The starting design is a 68-residue helical minibinder that rests its first and fourth helices against the Pho radA intein of Pyrococcus horikoshii.

Target: AFARDTEVYYENDTVPHMESIEEMYSKYASMNGELPFDNGYAVPLDNVFVYTLDIASGEIKKTRASYIYREKVEKLIEIKLSSGYSLKVTPSHPVLLFRDGLQWVPAAEVKPGDVVVGVREEVLRRRIISKGELEFHEVSSVRIIDYNNWVYDLVIPETHNFIAPNGLVLHNAQ

Starting design: RITLREVLRRLRRRFPDLGEKLEEFLKGDYSDEDLDDFYKSANGGDYSKEAISFLFSSVEFIKQYRRR

In silico complex, binder last:
């Protein structure tokens, strides 16, 4: 799950939106209501789509997001990238690394010098559905941070990942 | 920092035949298009999906590494 300030890109009825994942949650919760789920809450989504990467083929396509989820946690892993981007996620959250090929690795096991994988930012800005052009971000630092707040996730039933505005390929828990 | 040599070594370790072929290809002159053609040729062959996925990420890294 992701820190509340994590930027997301999605389309609702073909209209693009880019905002923090917390802002997205609040918007859909006010429209559709939230339901208790697992250790938190979930909000059903209707006609919401994200860009996704097929890890095996490199294909980028659109796929349906079915729910947005939140729960409270005390600590996160902050991963800072040489590109200037950062990722703040729960310790067990998978991160896409370039090690022996592309591998999903828990955030708690990521180390400086690892390479985080995304796609070129132009993919989302130009809405290109094509074979992916990967981007490689070296990890400069990893630390545990005190958070004591909501974390969020999108549920992507077909592919279990979505592409962030900065091009990072984000895993959805579950 | 991961280097081109390390990427090739990792590919050779997991998939020796494919790694050797890529290393030999890289000794010549090649463009980004030639790298894509190498990938497409391997993908049409007898390699496993795991090997082809590994090759894809390696080819993408090589393209970006060359631009530095």
């Amino acid at each position: 799950a992701f820190a509340r300030d994590t930027e997301v890109y999605y389309e609702n009825d073909t209209v693009p939106h880019m905002e923090s994942i917390e802002e997205m949650y609040s918007k859909y919760a006010s429209m559709n209501g939230e339901l208790p789920f697992d250790n938190g809450y979930a909000v059903p989504l209707d006609n919401v789509f994200v860009y996704t990467l097929d890890i095996a083929s490199g294909e980028i396509k659109k796929t349906r997001a079915s729910y947005i989820y939140r729960e409270k946690v005390e600590k996160l892993i902050e991963i800072k990238l040489s590109s200037g981007y950062s990722l703040k996620v729960t310790p067990s959250h998978p991160v896409l690394l370039f090690r022996d090929g592309l591998q999903w690795v828990p955030a708690a096991e990521v180390k400086p010098g690892d390479v985080v994988v995304g796609v070129r930012e132009e993919v989302l800005r130009r809405r290109i559905i094509s074979k992916g052009e990967l981007e490689f971000h070296e990890v400069s630092s990893v630390r545990i941070i005190d958070y004591n707040n909501w974390v969020y996730d999108l549920v992507i039933p077909e592919t279990h990942n979505f592409i962030a505005p900065n091009g990072l390929v984000l895993h959805n828990a579950q | 920092r991961i280097t081109l040599r390390e990427v090739l070594r990792r590919l050779r370790r997991r998939f020796p035949d494919l790694g050797e072929k890529l290393e030999e290809f890289l000794k010549g002159d090649y463009s980004d298009e030639d790298l894509d053609d190498f990938y497409k040729s391997a993908n049409g062959g007898d390699y496993s999906k795991e090997a082809i996925s590994f090759l894809f990420s390696s080819v993408e890294f090589i393209k970006q590494y060359r631009r530095r």

Binder residues I2 (in the opening loop), V7 (helix 1), S57 and F61 (helix 4) surround target F98. The binder's R10, R13 and F54 meet the target loop from R99 to G101. Along helix 4, S53, E60 and Q64 hydrogen-bond to the target backbone, and F56 lies on target G58 and L134. Structures and outcomes here all come from computational prediction, not from an assay.

## Step 1

What do I2G, F56L and E60A do together? The design ranks far lower, with no reliable placement on the target. Each change shrinks a contacting side chain, and alanine cannot make E60's hydrogen bond to target L134, so lost contact is a plausible cause.

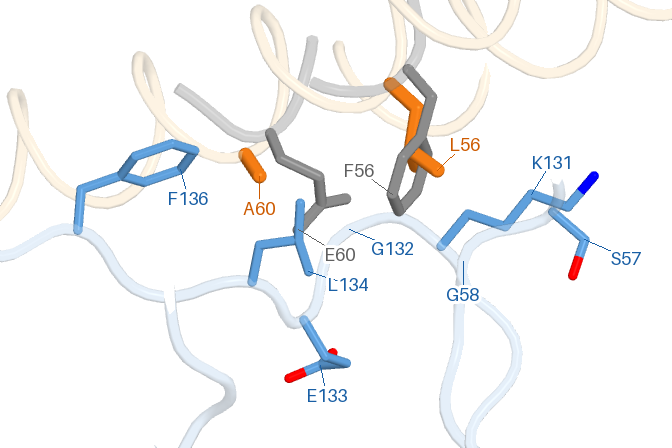
F56L and E60A near target G58, L134 and F136, with old side chains gray, new ones orange and target residues blue. In every panel, a dashed line is a polar contact in that particular model; the text counts only contacts that most of the models share.

## Step 2

How about I2V, S57A and F61E? The calculation strongly disfavors them and leaves the binding mode uncertain. F61 lay against target F98 and F136, where a charge would probably be costly to bury, though its effect is not isolated.

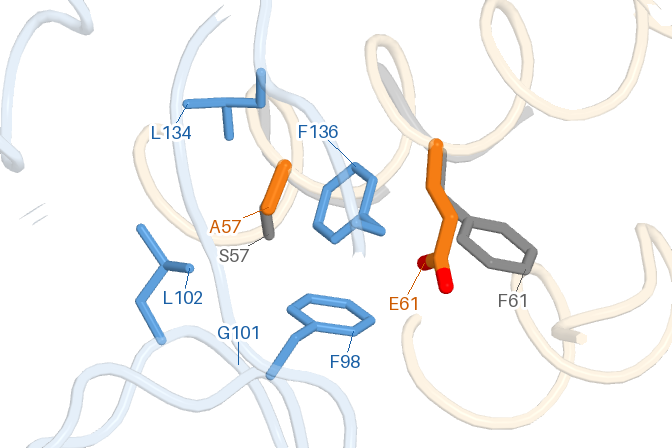
S57A and F61E beside target F98, L102 and F136.

## Step 3

What happens with I2L, N43M and S57A? Predicted binding is much stronger, and all three enter the working design. L2 still touches target F98 and V115, and A57 still touches F98 and L102, while M43 on helix 3 makes no stable contact. Binder F54 gains target F98, and S53 loses target A56. Alanine may suit this nonpolar patch better than serine, but no single change can take the credit.

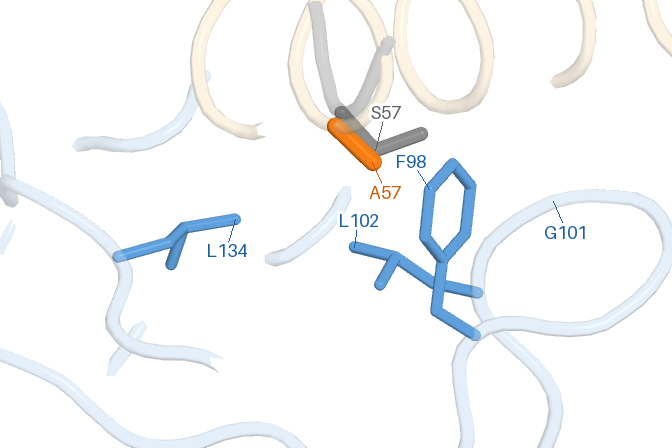
S57A among target F98, L102 and L134.

## Step 4

Where do L2V, F56V and K63W leave this working design? The variant ranks far lower and cannot be placed with confidence. Tryptophan removes a positive charge near target K131, but the short valines may fail to reach the target surfaces around F98 and L134.

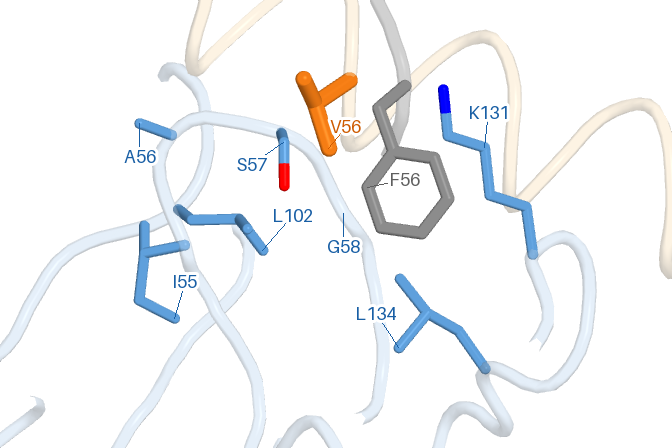
F56V near target G58 and L134.

## Step 5

How do V7L, S53L and F61I fare? They are predicted to be highly deleterious, and no dependable complex emerges. Leucine lacks the hydroxyl that probably links S53 to the backbone of target I55, and the other changes may spoil the fit around target F98.

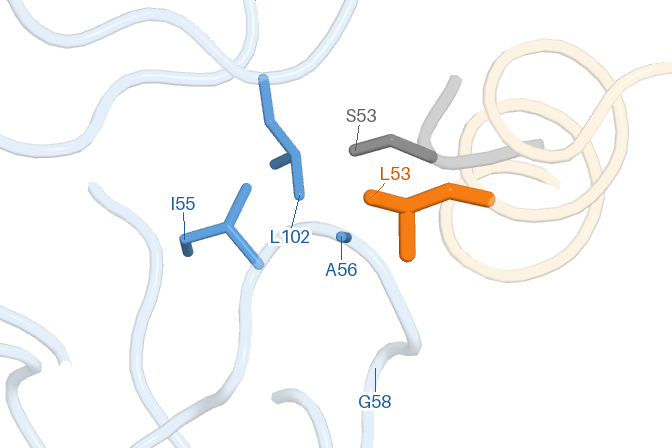
S53L beside target I55 and A56.

## Step 6

What follows from L2F, I52V and F56M? Predicted binding is weaker. F2 keeps target F98 and V115, V52 loses a glancing contact with target A56, and M56 adds target S57 to G58 and L134. Binder R67 also nears target R120. That repulsion or the lost ring at 56 might matter, but the contacts give no clear explanation.

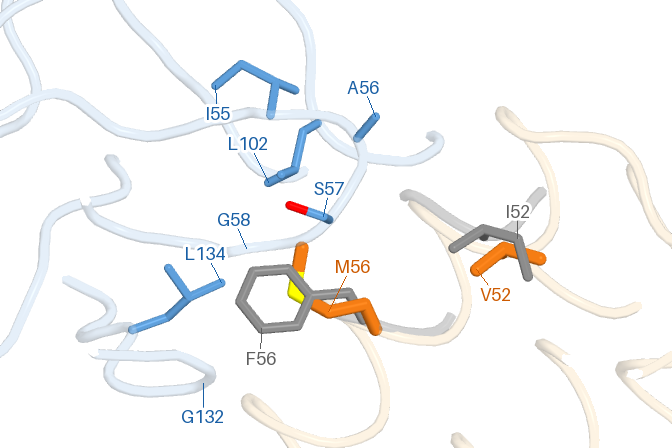
F56M and I52V near target A56, S57, G58 and L134.

## Step 7

And R1K, Y39E and K63R? The design ranks lower. K1 loses the salt bridge that R1 made to target E138. On helix 3, E39 trades a hydrogen bond to the backbone of target S57 for a salt bridge with target K131. R63 leaves that lysine, while binder R67 approaches target R120. The losses apparently outweigh the new charge pair.

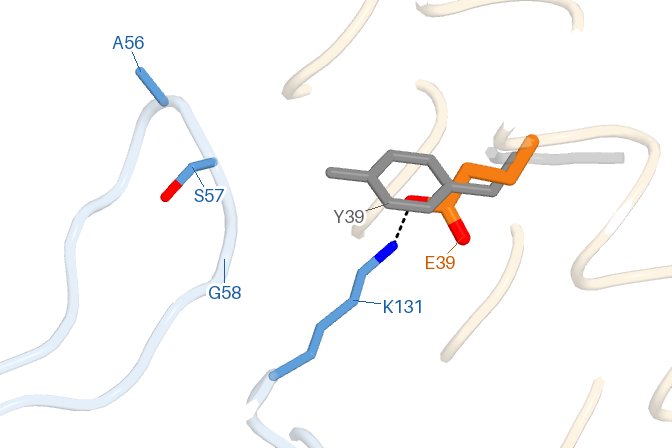
Y39E with target S57 and K131.

## Step 8

What comes of R1S, F54A and F56N? The calculation heavily disfavors the set. S1 gives up the bridge to target E138, and A54 loses target F98 and only grazes D100 and G101. N56 hydrogen-bonds to target K131 instead of covering G58 and L134, which seems poor compensation for the missing aromatic surface.

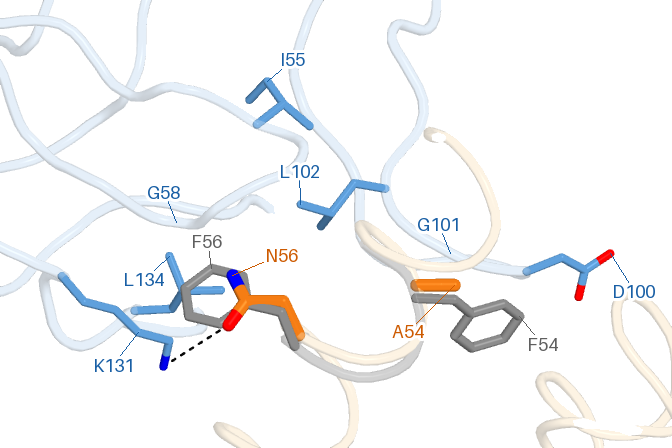
F56N and F54A near target D100, G101, K131 and L134.

## Step 9

How does the design respond to L2I, F54M and F56L? Predicted binding is far weaker, with no trustworthy pose. All three side chains stay hydrophobic, suggesting that shape matters too, although the return to I2 cannot be separated from the loss of the rings.

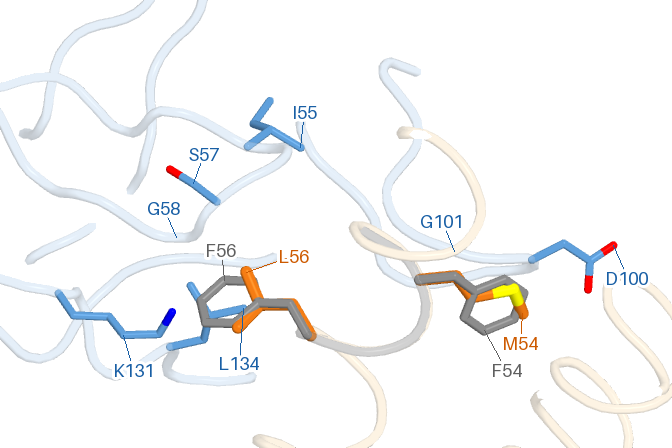
F56L and F54M beside target G58, D100, G101 and L134.

## Step 10

What about S53D with E60Q? This pair ranks far lower. D53 loses the hydrogen bond to the backbone of target I55, perhaps because a carboxylate cannot donate one. Q60 still lies against target L134 and F136, but its hydrogen bond moves from the backbone of L134 to that of G132.

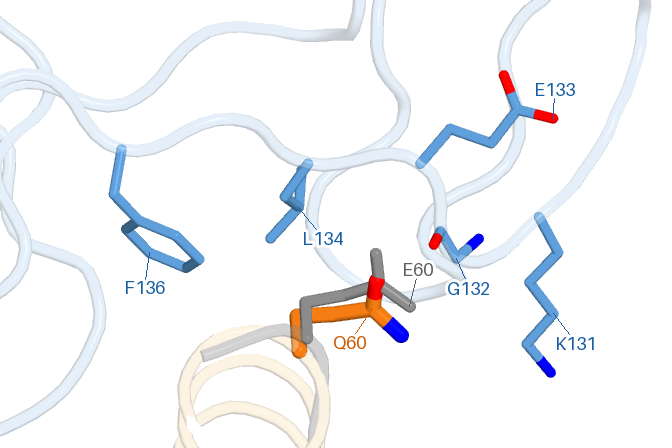
E60Q with target G132, L134 and F136.

## Step 11

Where do R10Y and F61R lead? They are predicted to be severely deleterious, leaving the binder's position unresolved. R10 had hydrogen-bonded to the backbone of target R99, which tyrosine may not manage, and R61 brings a charge where phenylalanine met target F98 and F136.

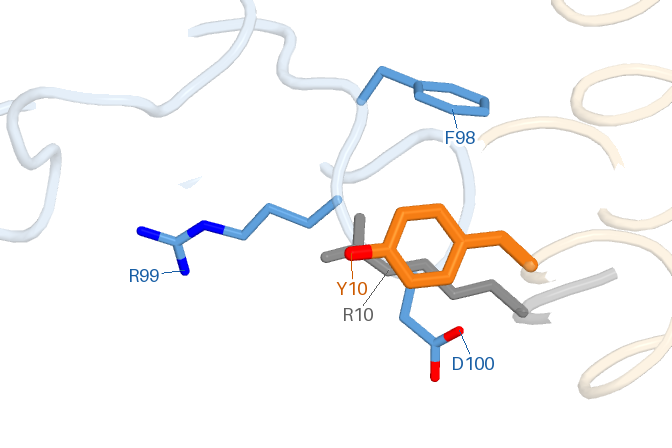
R10Y beside target F98, R99 and D100.

## Step 12

How do R13Y, I52M and F54V compare? They fall far below the working design in the ranking. Y13 loses the salt bridge to target D100, M52 finds no lasting partner, and V54 keeps only target G101. New contacts from binder R10 and R14 to target D100, and from S53 to target A56, seem not to compensate.

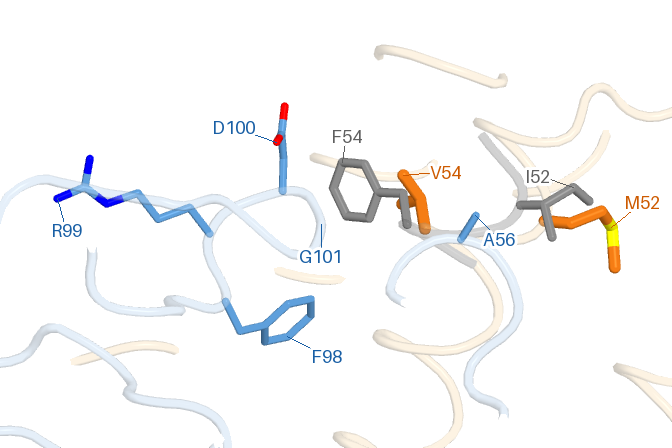
F54V and I52M near target A56, F98, D100 and G101.

## Step 13

What is the effect of D37N, G44S and E60N? It is predicted to be about neutral, and the working design stays unchanged. Positions 37 and 44 on helix 3 make no consistent target contact before or after. N60 keeps the backbone hydrogen bond to target L134 and the contact with L134 and F136, so a negative charge appears unnecessary here.

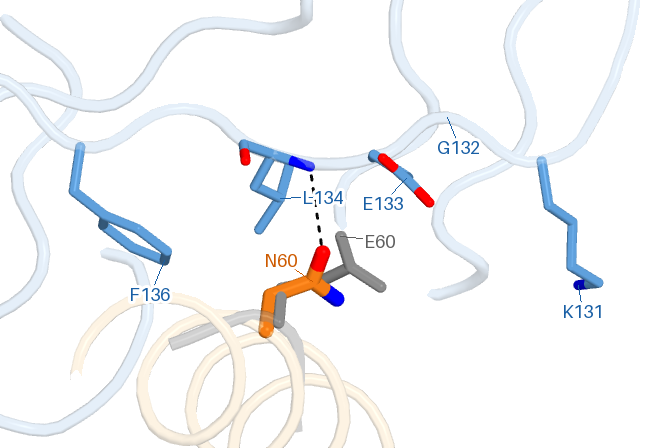
E60N beside target L134 and F136.

## Step 14

What if E60N comes with S53N and F54M instead? The calculation strongly disfavors this combination. N53 shifts its backbone hydrogen bond from target I55 to L102, and M54 loses target F98. Since N60 behaves as in the previous step, the other two changes are the likelier causes.

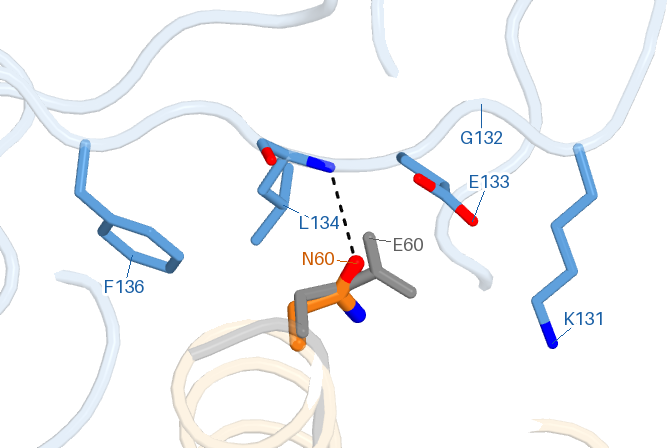
E60N near target G132, L134 and F136.

## Step 15

How do R10Y and S53N do as a pair? Predicted binding is much weaker, and the docking is too uncertain to read. Both replace residues that hydrogen-bonded to the target backbone, at R99 and I55 respectively, so those bonds may help position the binder.

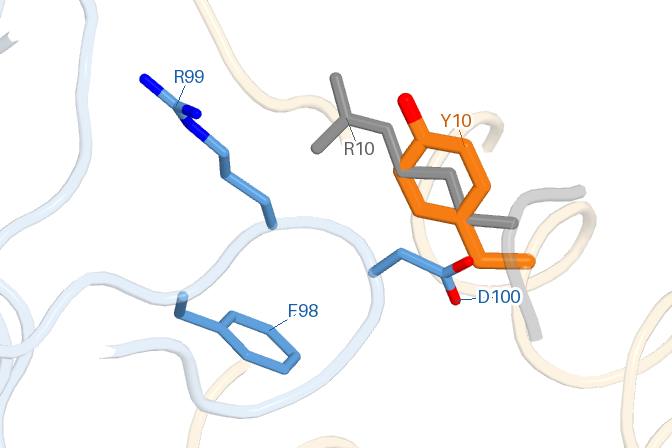
R10Y near target R99 and D100.

## Step 16

What do Y39H and F56Y bring? The design ranks far higher, and both changes are kept. Y56 retains target G58 and L134, adds I55 and K131, and hydrogen-bonds to the backbone of G132. H39 moves its backbone bond from target S57 to A56, rests against S57 and hydrogen-bonds to K131. Binder M43 now touches target S57, while I52 and S53 settle against target A56. Tyrosine plausibly helps by keeping the ring and adding a hydroxyl, but histidine may contribute as much.

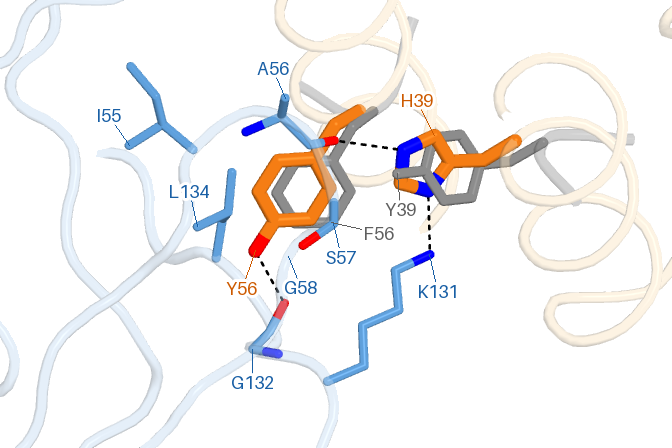
F56Y and Y39H among target A56, S57, K131, G132 and L134.

## The resulting design

The best design overall carries I2L, Y39H, N43M, F56Y and S57A. It ranks far above the start, with a confidently predicted interface.

Final design: RLTLREVLRRLRRRFPDLGEKLEEFLKGDYSDEDLDDFHKSAMGGDYSKEAISFLYASVEFIKQYRRR

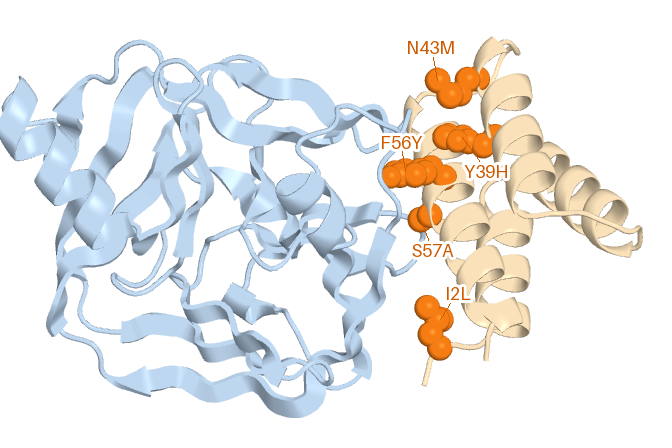
The whole final complex, with the target pale blue, the binder pale orange and side chains that differ from the start as orange spheres.

Because the changes came in groups, preferences at single positions are inferences. The predictions favor a nonpolar cover for target F98, made of binder L2, V7, a small A57 and aromatic F54 and F61. Near target G58, K131 and L134, they favor tyrosine at 56 together with histidine at 39, rings that both pack and hydrogen-bond.

Around these, they favor keeping backbone hydrogen bonds from binder R10, S53 and position 60, where glutamate or asparagine serves, and a positive R13 facing target D100. They disfavor combinations that remove the rings at 54 or 56, put a charge at 61, shrink position 2, or replace S53 with a larger residue.